# Fitting a nanobody to an acidic face of a histidine kinase

How do you grip a protein surface where oily side chains sit among charged ones? This site on a bacterial histidine kinase offers an isoleucine, a valine and a tyrosine flanked by acidic residues, with arginines and a histidine nearby. A binder has to cover the nonpolar atoms without stranding charges away from water.

Target sequence: MKGRLLIVEDEPGIRNLLAQLFRAEGYETDVAVDGEEAIVYLQEAVYDLLLMDVNMPGRTGIEVLRHQDRIGRRVRTILMTALGEKEAMEEAKRLGVVAFFGKPFDIFELKKEVTVQISHDVSG

Starting nanobody sequence: QVQLQESGGGLVQAGGSLRLSCAASERSIEIFIMGWYRQAPGKEREFVATIDYLGQTFYADSVKGRFTISRDNAKNTVYLQMNSLKPEDTAVYYCAAMAILGGRVEKYWGQGTQVTVSS

Predicted complex (target, then binder):
Amino acid sequence: MKGRLLIVEDEPGIRNLLAQLFRAEGYETDVAVDGEEAIVYLQEAVYDLLLMDVNMPGRTGIEVLRHQDRIGRRVRTILMTALGEKEAMEEAKRLGVVAFFGKPFDIFELKKEVTVQISHDVSG
Amino acid sequence: QVQLQESGGGLVQAGGSLRLSCAASERSIEIFIMGWYRQAPGKEREFVATIDYLGQTFYADSVKGRFTISRDNAKNTVYLQMNSLKPEDTAVYYCAAMAILGGRVEKYWGQGTQVTVSS
């Protein structure tokens, strides 16, 4: 089976697009509208990959990853908004981020990256 | 289902303090991430603070260092200690509880309590 994804995106149009896209590709996919919902899902289930916007109201994507690190439950992550500073990118990588995608993004390139990262993460 | 009732709001002078309480019933809060949100007139409801079931807290930048969220599972209650209050903190404050129920995140809200900070 292809894997289990969590998509975290506050914009409904983008969130629905990504959910439909990856479900059609055969991924088991949950969606969260903000960082607080993301943490609830991450505490209750194991995901192979997290697709997460950095810029969200309240808790940002980096703050979600910091929370997961503090509780020892890092997750492989694609951040969908580029970080501008080298030190912020290095922290993101230490927290489990494996790829960065800027907005607007090419959906075919994102789909390719998810395939790569799921195959790399799921060895078996 | 969890039922939430806020209390402790009121009118306070700038620089003052208030302590909000959120009493939960129908269900224990032990499994919930608990939070406070606020809504000023003409604005969207905004995040203030959360506390998870392990006691980890997170605060909006605008309240960090002034507000403290805490939970008392034995009393089934969540608190927000608000110090150094400013007029821009004026809002209706809502308690929220979140957990996975039936395979999805469910979010429950209280009725709200008014906080008014005069200059």
């Amino acid at each position: 089976m292809k894997g289990r994804l969590l998509i975290v995106e506050d914009e409904p149009g983008i969130r629905n697009l990504l959910a439909q896209l990856f479900r059609a590709e055969g991924y088991e996919t949950d969606v969260a509208v903000d960082g607080e919902e993301a943490i609830v899902y991450l505490q209750e289930a194991v995901y192979d990959l997290l697709l997460m916007d950095v810029n969200m109201p309240g808790r940002t994507g980096i703050e979600v990853l910091r929370h997961q690190d503090r509780i020892g439950r890092r997750v492989r992550t694609i951040l969908m908004t580029a970080l501008g500073e080298k030190e912020a990118m290095e922290e993101a990588k230490r927290l489990g981020v494996v790829a960065f995608f800027g907005k607007p993004f090419d959906i075919f390139e994102l789909k390719k990256e998810v395939t790569v990262q799921i195959s790399h993460d799921v060895s078996g | 289902q969890v039922q939430l009732q806020e209390s402790g709001g009121g009118l306070v002078q700038a620089g003052g303090s208030l302590r909000l309480s959120c009493a939960a019933s129908e269900r224990s809060i032990e499994i919930f991430i608990m939070g406070w949100y606020r809504q000023a007139p003409g604005k969207e409801r905004e995040f203030v603070a959360t506390i998870d079931y392990l006691g980890q807290t997170f605060y909006a930048d605008s309240v960090k260092g002034r507000f403290t969220i805490s939970r008392d599972n034995a009393k089934n209650t969540v608190y927000l200690q608000m110090n150094s209050l400013k007029p821009e903190d004026t809002a209706v404050y809502y308690c929220a509880a979140m957990a996975i129920l039936g395979g999805r995140v469910e979010k429950y809200w209280g009725q709200g309590t008014q906080v008014t900070v005069s200059s």

Every structure and outcome here is a model's prediction, and none is an experimental measurement. Numbering runs sequentially along each chain, without an antibody scheme. All changes are in the binder, and each mutant is built from and compared with the best design so far.

## F58->Y + V105->I + K107->E

What does F58->Y + V105->I + K107->E do to the interaction with the target?

Prediction: It loosens it greatly, so we keep the starting design.

Originally, F58 rests against target R59 and E63, V105 against target E37, V40 and Y41, and K107 forms a salt bridge with target D34. The mutant has no reliable placement. Putting glutamate near an aspartate plausibly causes repulsion, although the three changes cannot be separated.

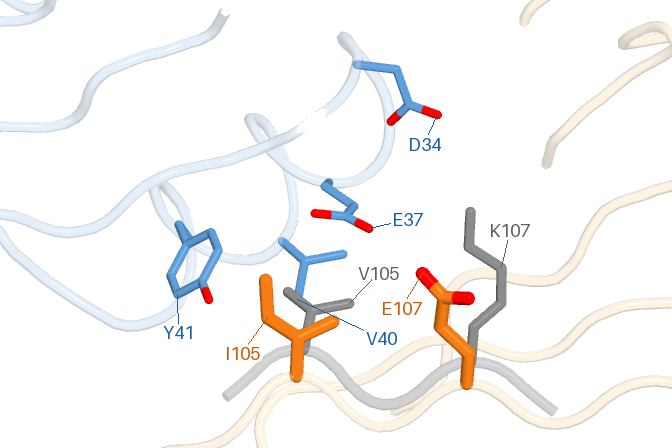
V105->I and K107->E laid onto the earlier pose, with old side chains gray, new ones orange, and target D34, E37, V40 and Y41 blue. Only one of the repeated predictions is pictured each time, with dashes for its possible hydrogen bonds; the description keeps to bonds found in a majority of the models.

## Q56->E + F58->K + M98->I

Should we expect Q56->E + F58->K + M98->I to boost binding?

Prediction: No, expect a steep decline.

Q56 hydrogen-bonds to target R70, F58 covers target R59 and E63, and M98 leans on target E36. No dependable arrangement emerges afterward. Lysine might be repelled by the target's R59, but that is an inference. We discard the set.

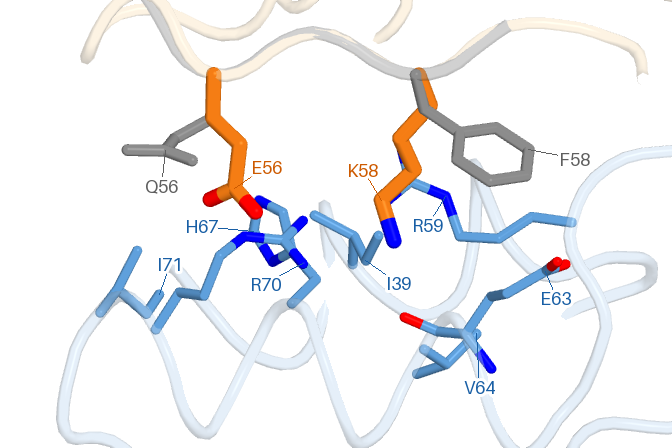
F58->K and Q56->E laid onto the earlier pose, near target R59, E63, H67 and R70.

## T50->Y + Y53->L + V105->S

If you tried T50->Y + Y53->L + V105->S, what would you anticipate for binding?

Prediction: A large decline, and the starting design stays.

Small T50 hydrogen-bonds to target E36 and R59, while Y53 touches target Q43. The mutant's position is uncertain. Tyrosine may crowd the space threonine fills, and serine at 105 offers less nonpolar surface to target V40 and Y41.

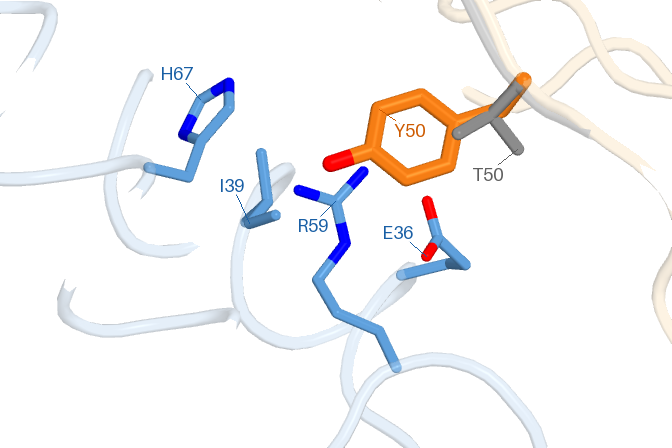
T50->Y laid onto the earlier pose, among target E36, I39, R59 and H67.

## F58->K + V105->L + K107->R

Does F58->K + V105->L + K107->R weaken or strengthen binding?

Prediction: It weakens it severely, and we keep none of it.

Leucine preserves the oily character facing target V40, and arginine the positive charge facing target D34. Replacing a ring with lysine beside target R59 is the sharpest chemical departure, but without a trustworthy complex the cause remains open.

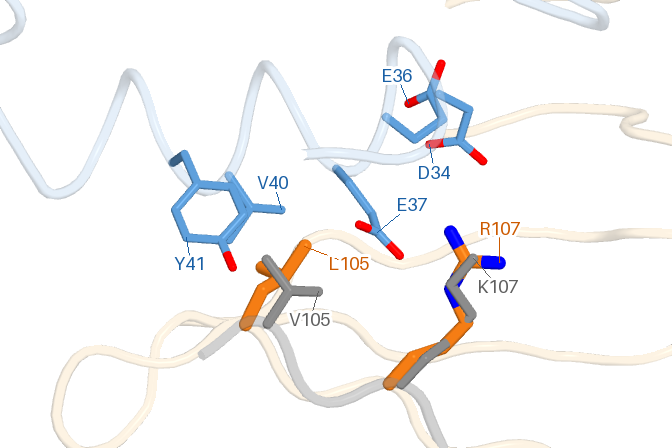
V105->L and K107->R laid onto the earlier pose, beside target D34, E37, V40 and Y41.

## Y53->W + F58->Y + I100->L

What does Y53->W + F58->Y + I100->L do to the interaction?

Prediction: Nothing notable; it holds, and we stay with the starting design.

W53 keeps target Q43 and reaches I39, and Y58 retains phenylalanine's partners. L100 keeps target Y41 and E44 but loses V40, while the binder's V105 loses its backbone hydrogen bond to target Y41. Gains and losses may cancel, and a different ring at 58 appears tolerable.

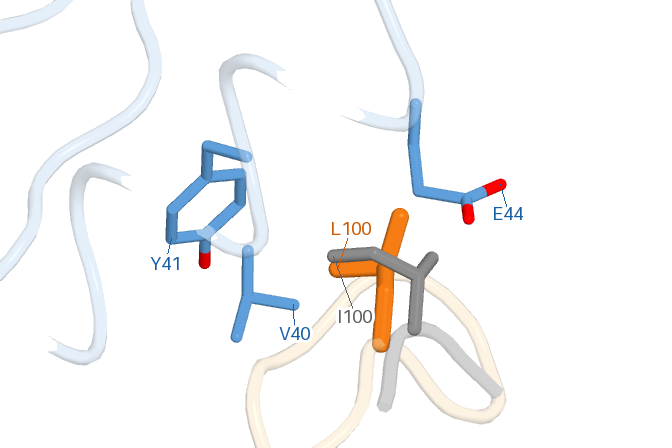
I100->L with target V40, Y41 and E44.

## I33->T

Should we expect I33->T to boost binding?

Prediction: Yes, a large boost is likely, and we carry T33 forward.

In CDR1, the first binding loop, I33 presses against target I39 and V40, whereas threonine only grazes target V40 and Q43. The binder's M98 gains contact with target V40, and the binder's D52 loses its hydrogen bond to target H67. A smaller side chain may let the loops settle differently, but these contacts do not explain so large a gain.

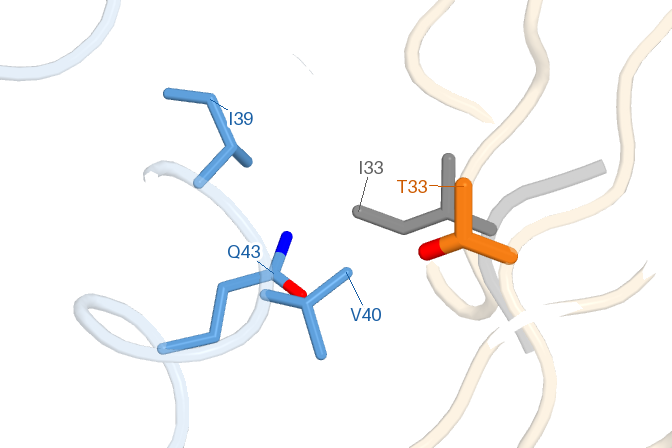
I33->T with target I39, V40 and Q43.

## T50->I + I100->P + V105->A

What would you anticipate from T50->I + I100->P + V105->A?

Prediction: A sharp decline in binding, so the set is dropped.

Isoleucine lacks the hydroxyl that T50 offers target E36 and R59. In CDR3, proline constrains the backbone and alanine shortens a side chain, both at positions that cover target V40 and Y41. Any of these could matter, since the mutant finds no convincing fit.

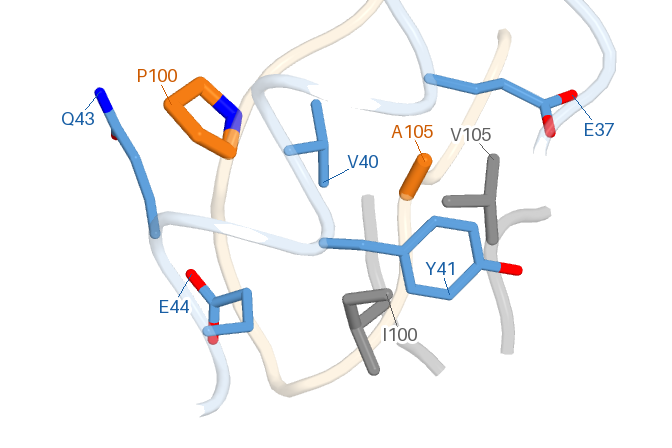
V105->A and I100->P with target E37, V40, Y41 and E44.

## T33->I + T50->R + F58->Q

Does T33->I + T50->R + F58->Q weaken or strengthen binding?

Prediction: It weakens it greatly, and we leave it behind.

This undoes the helpful change at 33, puts a long side chain where threonine meets target E36 and R59, and removes the ring lying on target R59 and E63. The new contacts are unresolved. Arginine could attract the target's E36, yet may be too bulky here.

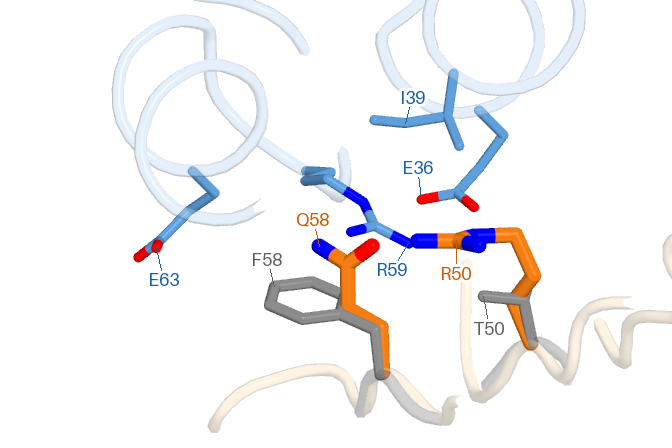
T50->R and F58->Q laid onto the earlier pose, near target E36, I39, R59 and E63.

## F32->V + Q56->E + R104->K

What does F32->V + Q56->E + R104->K do to the interaction?

Prediction: It tightens it, and all three changes go forward.

F32 has no stable partner, but V32 nestles against target V40, Q43 and E44. Q56 by now only skims target H67 and I71; E56 rests on both and forms a salt bridge with target R70. The binder's D52 regains its bond to target H67, and M98 reaches target E37.

There are possible costs. Where R104 brushes target Y41, K104 sits near the like charge of target R23, and the binder's E30 now approaches target E44. The added packing and charge pairing presumably outweigh these.

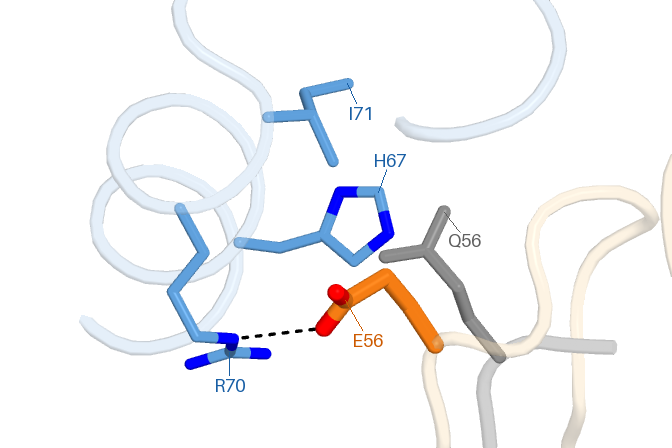
Q56->E with target H67, R70 and I71.

## D52->T + E56->W + V105->N

Should we expect D52->T + E56->W + V105->N to boost binding?

Prediction: No, expect a major decline.

D52 hydrogen-bonds to target Q43 and H67, and E56 pairs with target R70. The mutant removes both carboxylates and offers a polar amide to target V40 and Y41. Each is a plausible cost, though no clear binding mode confirms it. We keep none.

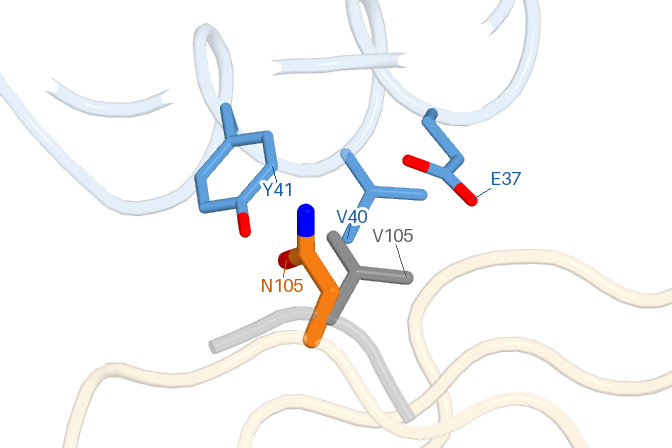
V105->N laid onto the earlier pose, beside target E37, V40 and Y41.

## V32->Y

If you tried V32->Y alone, what would you anticipate?

Prediction: A decline in binding, so valine stays.

Tyrosine maintains none of valine's contacts with target V40, Q43 and E44. The binder's D52 also loses its packing against target Q43 and its bond to H67, although the binder's E30 moves clear of target E44. Phenylalanine likewise lacks a partner here, suggesting that large rings fit poorly.

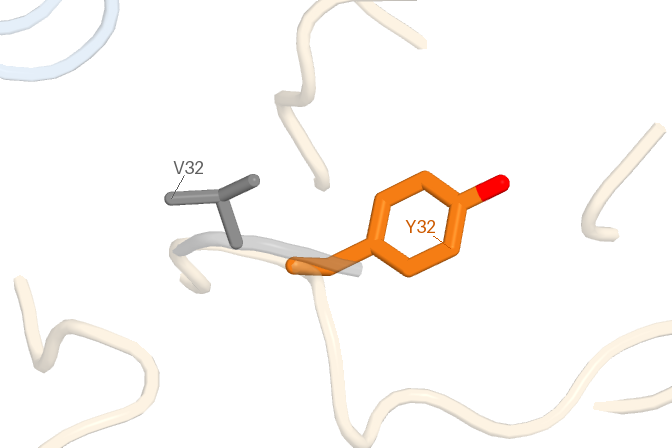
V32->Y with the old binder laid onto the new pose and no target residue close enough to draw.

## T50->H + M98->R + I100->Y

Does T50->H + M98->R + I100->Y weaken or strengthen binding?

Prediction: It weakens it drastically, and the set is discarded.

T50 bonds to target E36, M98 lies across target E36, E37 and V40, and I100 covers target V40, Y41 and E44. The mutant cannot be placed with confidence. Perhaps these close-fitting positions cannot accept the extra bulk, even with acids nearby to attract arginine.

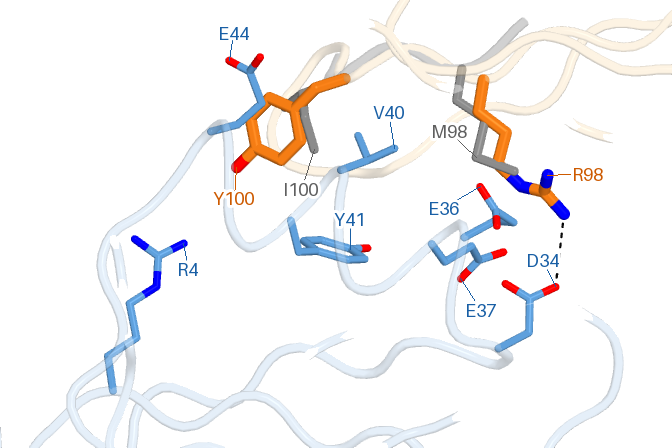
M98->R and I100->Y with target E36, E37, V40, Y41 and E44.

## T50->R + Y53->L + F58->N

What does T50->R + Y53->L + F58->N do to the interaction?

Prediction: It loosens it greatly, so nothing carries forward.

Y53 only brushes target Q43 and E44. Suspicion therefore falls more on losing threonine's bond to target E36 and the ring over target R59 and E63, though the mutant's geometry is too uncertain to tell.

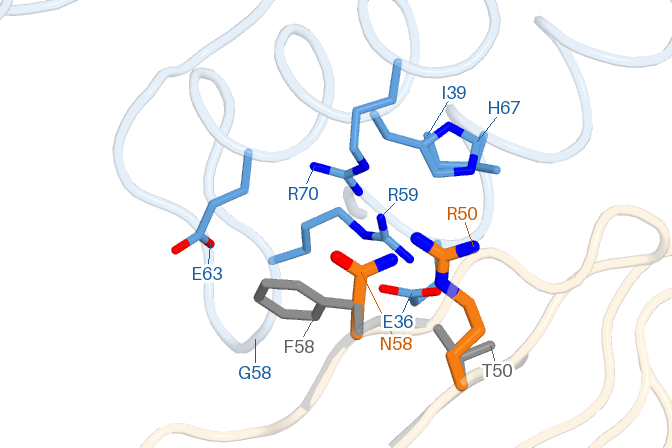
T50->R and F58->N laid onto the earlier pose, near target E36, G58, R59 and E63.

## T33->G + M98->L + K104->R

Should we expect T33->G + M98->L + K104->R to boost binding?

Prediction: No, expect a large drop.

T33 and M98 both touch target V40. Glycine has no lasting contact, and leucine keeps only target E36 and E37. The binder's V32 slips off target Q43 and E44, and D52 loses its bond to target Q43. Meanwhile, position 104 leaves target R23 to graze Y41, and the binder's K107 gains a salt bridge with target D34. Better charge placement apparently cannot repay the lost contacts, and we drop the set.

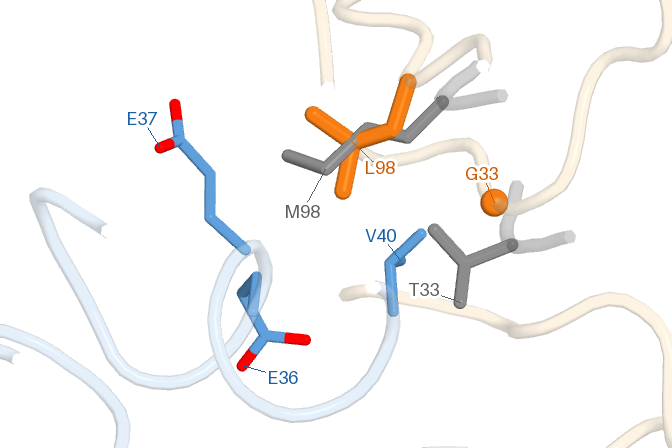
M98->L and T33->G with target E36, E37 and V40.

## Y53->A

What would you anticipate from Y53->A?

Prediction: Essentially the same binding, and Y53 stays.

Alanine gives up tyrosine's light touch on target Q43 and E44. The binder's V32 packing and D52 bond with target Q43 also go, but the binder's K107 pairs with target D34, and E30 moves away from target E44. This ring seems dispensable.

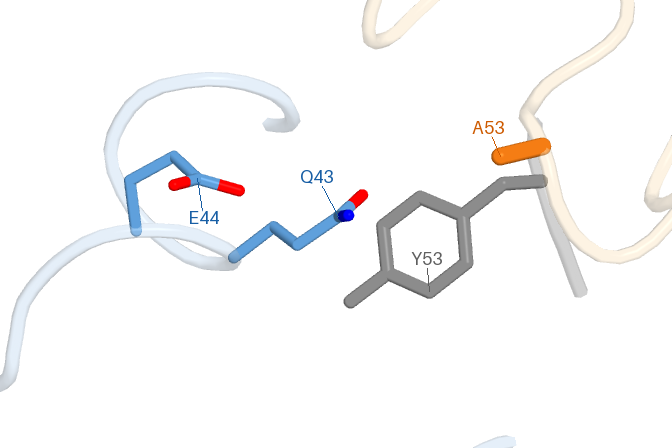
Y53->A with target Q43 and E44.

## F58->K

Does F58->K alone weaken or strengthen binding?

Prediction: It weakens it severely, so F58 remains.

With the ring on target R59 and E63 replaced, no credible complex emerges. This single change could account for both earlier mutants containing it. Since tyrosine appears tolerated, a flat aromatic face probably suits the carbon stems of these target side chains better than a flexible cation does.

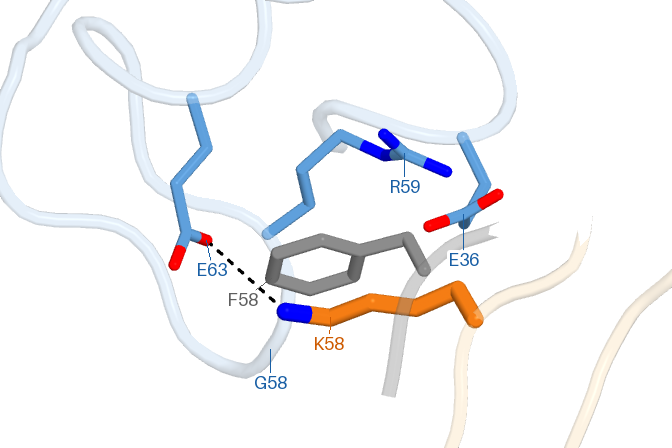
F58->K with target E36, G58, R59 and E63.

## E30->R + T33->I + K107->R

What does E30->R + T33->I + K107->R do to the interaction?

Prediction: It tightens it, and we keep all three.

R30 turns a like-charge encounter with target E44 into a salt bridge. R107 bridges target D34 and E37, where lysine pairs only with E37. I33 adds target E36 and I39 to threonine's contact with V40. The binder's T50 regains its bond to target R59, while D52 stops packing against target Q43.

Charge matching is an attractive explanation, but no change is isolated. Given threonine's earlier advantage, isoleucine may suit the altered surroundings or simply be carried by its companions.

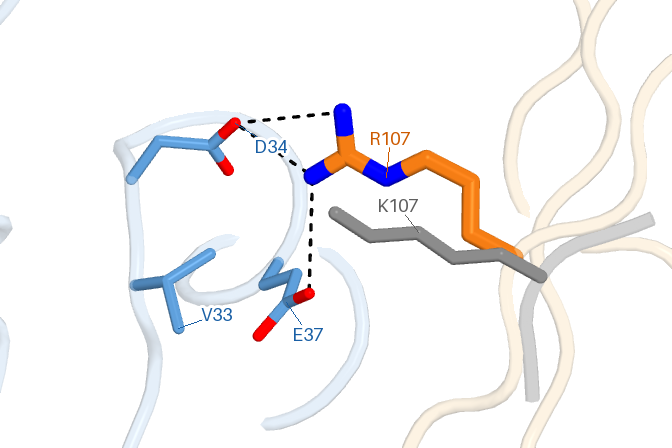
K107->R with target V33, D34 and E37.

## R30->Q + F58->I + G103->A

Should we expect R30->Q + F58->I + G103->A to boost binding?

Prediction: No, expect a steep decline, so these changes are dropped.

Q30 loses the salt bridge with target E44. I58 still meets target R59 and E63, though without a ring. G103 skims target D30 and Y41, and alanine only Y41. The binder's V32 also loses target E44, and hydrogen bonds vanish from T50 to target R59 and from D52 to target Q43. The damage seems spread across the interface.

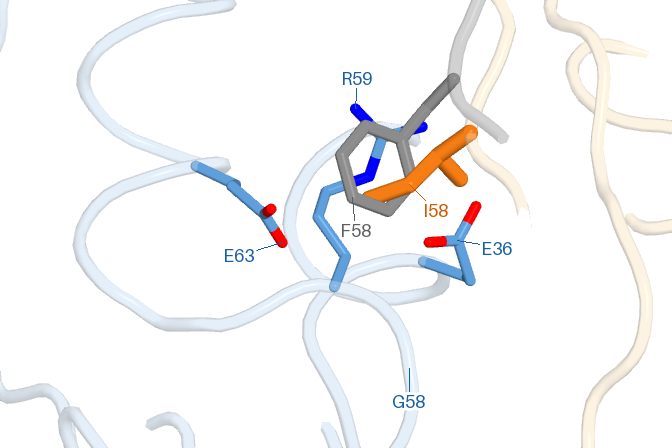
F58->I with target E36, G58, R59 and E63.

## What this target wants from a binder

The best design overall is the starting nanobody with E30->R + F32->V + Q56->E + R104->K + K107->R. It has a confidently modelled interface and is predicted to bind far better than the start.

Final sequence: QVQLQESGGGLVQAGGSLRLSCAASERSIRIVIMGWYRQAPGKEREFVATIDYLGETFYADSVKGRFTISRDNAKNTVYLQMNSLKPEDTAVYYCAAMAILGGKVERYWGQGTQVTVSS

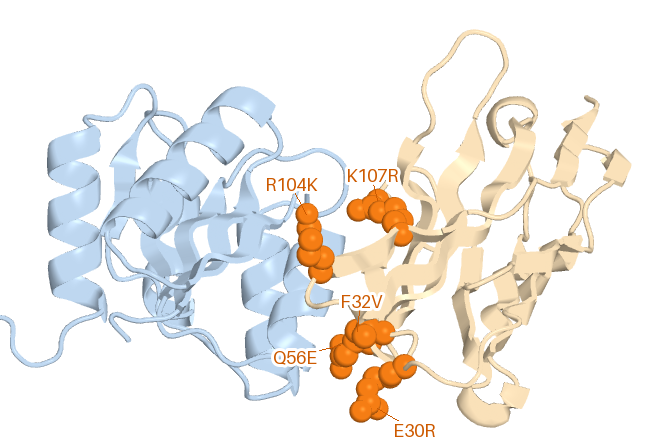
The whole final complex, with the target pale blue, the binder pale orange, and side chains that differ from the start as orange spheres.

The predictions favor moderately sized nonpolar side chains around target V40 and Y41, supplied by the binder's V32, I33, M98, I100 and V105, with threonine also serving at 33. Beside them, they favor an aromatic ring at 58 over target R59 and E63, small T50 bonding to target E36 and R59, and D52 bonding to target Q43 and H67. The binder's F47 and L54 also make contact but are untested.

Around that center, the favored designs pair opposite charges: R30 with target E44, E56 with target R70, and R107 with target D34 and E37. These arrive in groups, so their individual worth is uncertain.

The clearest things to avoid are lysine at 58 and tyrosine at 32. Combined changes also caution against bulk at 50, glycine at 33, and small or polar side chains at 105. Overall, the predictions favor covering the oily patch snugly and answering the charges around it.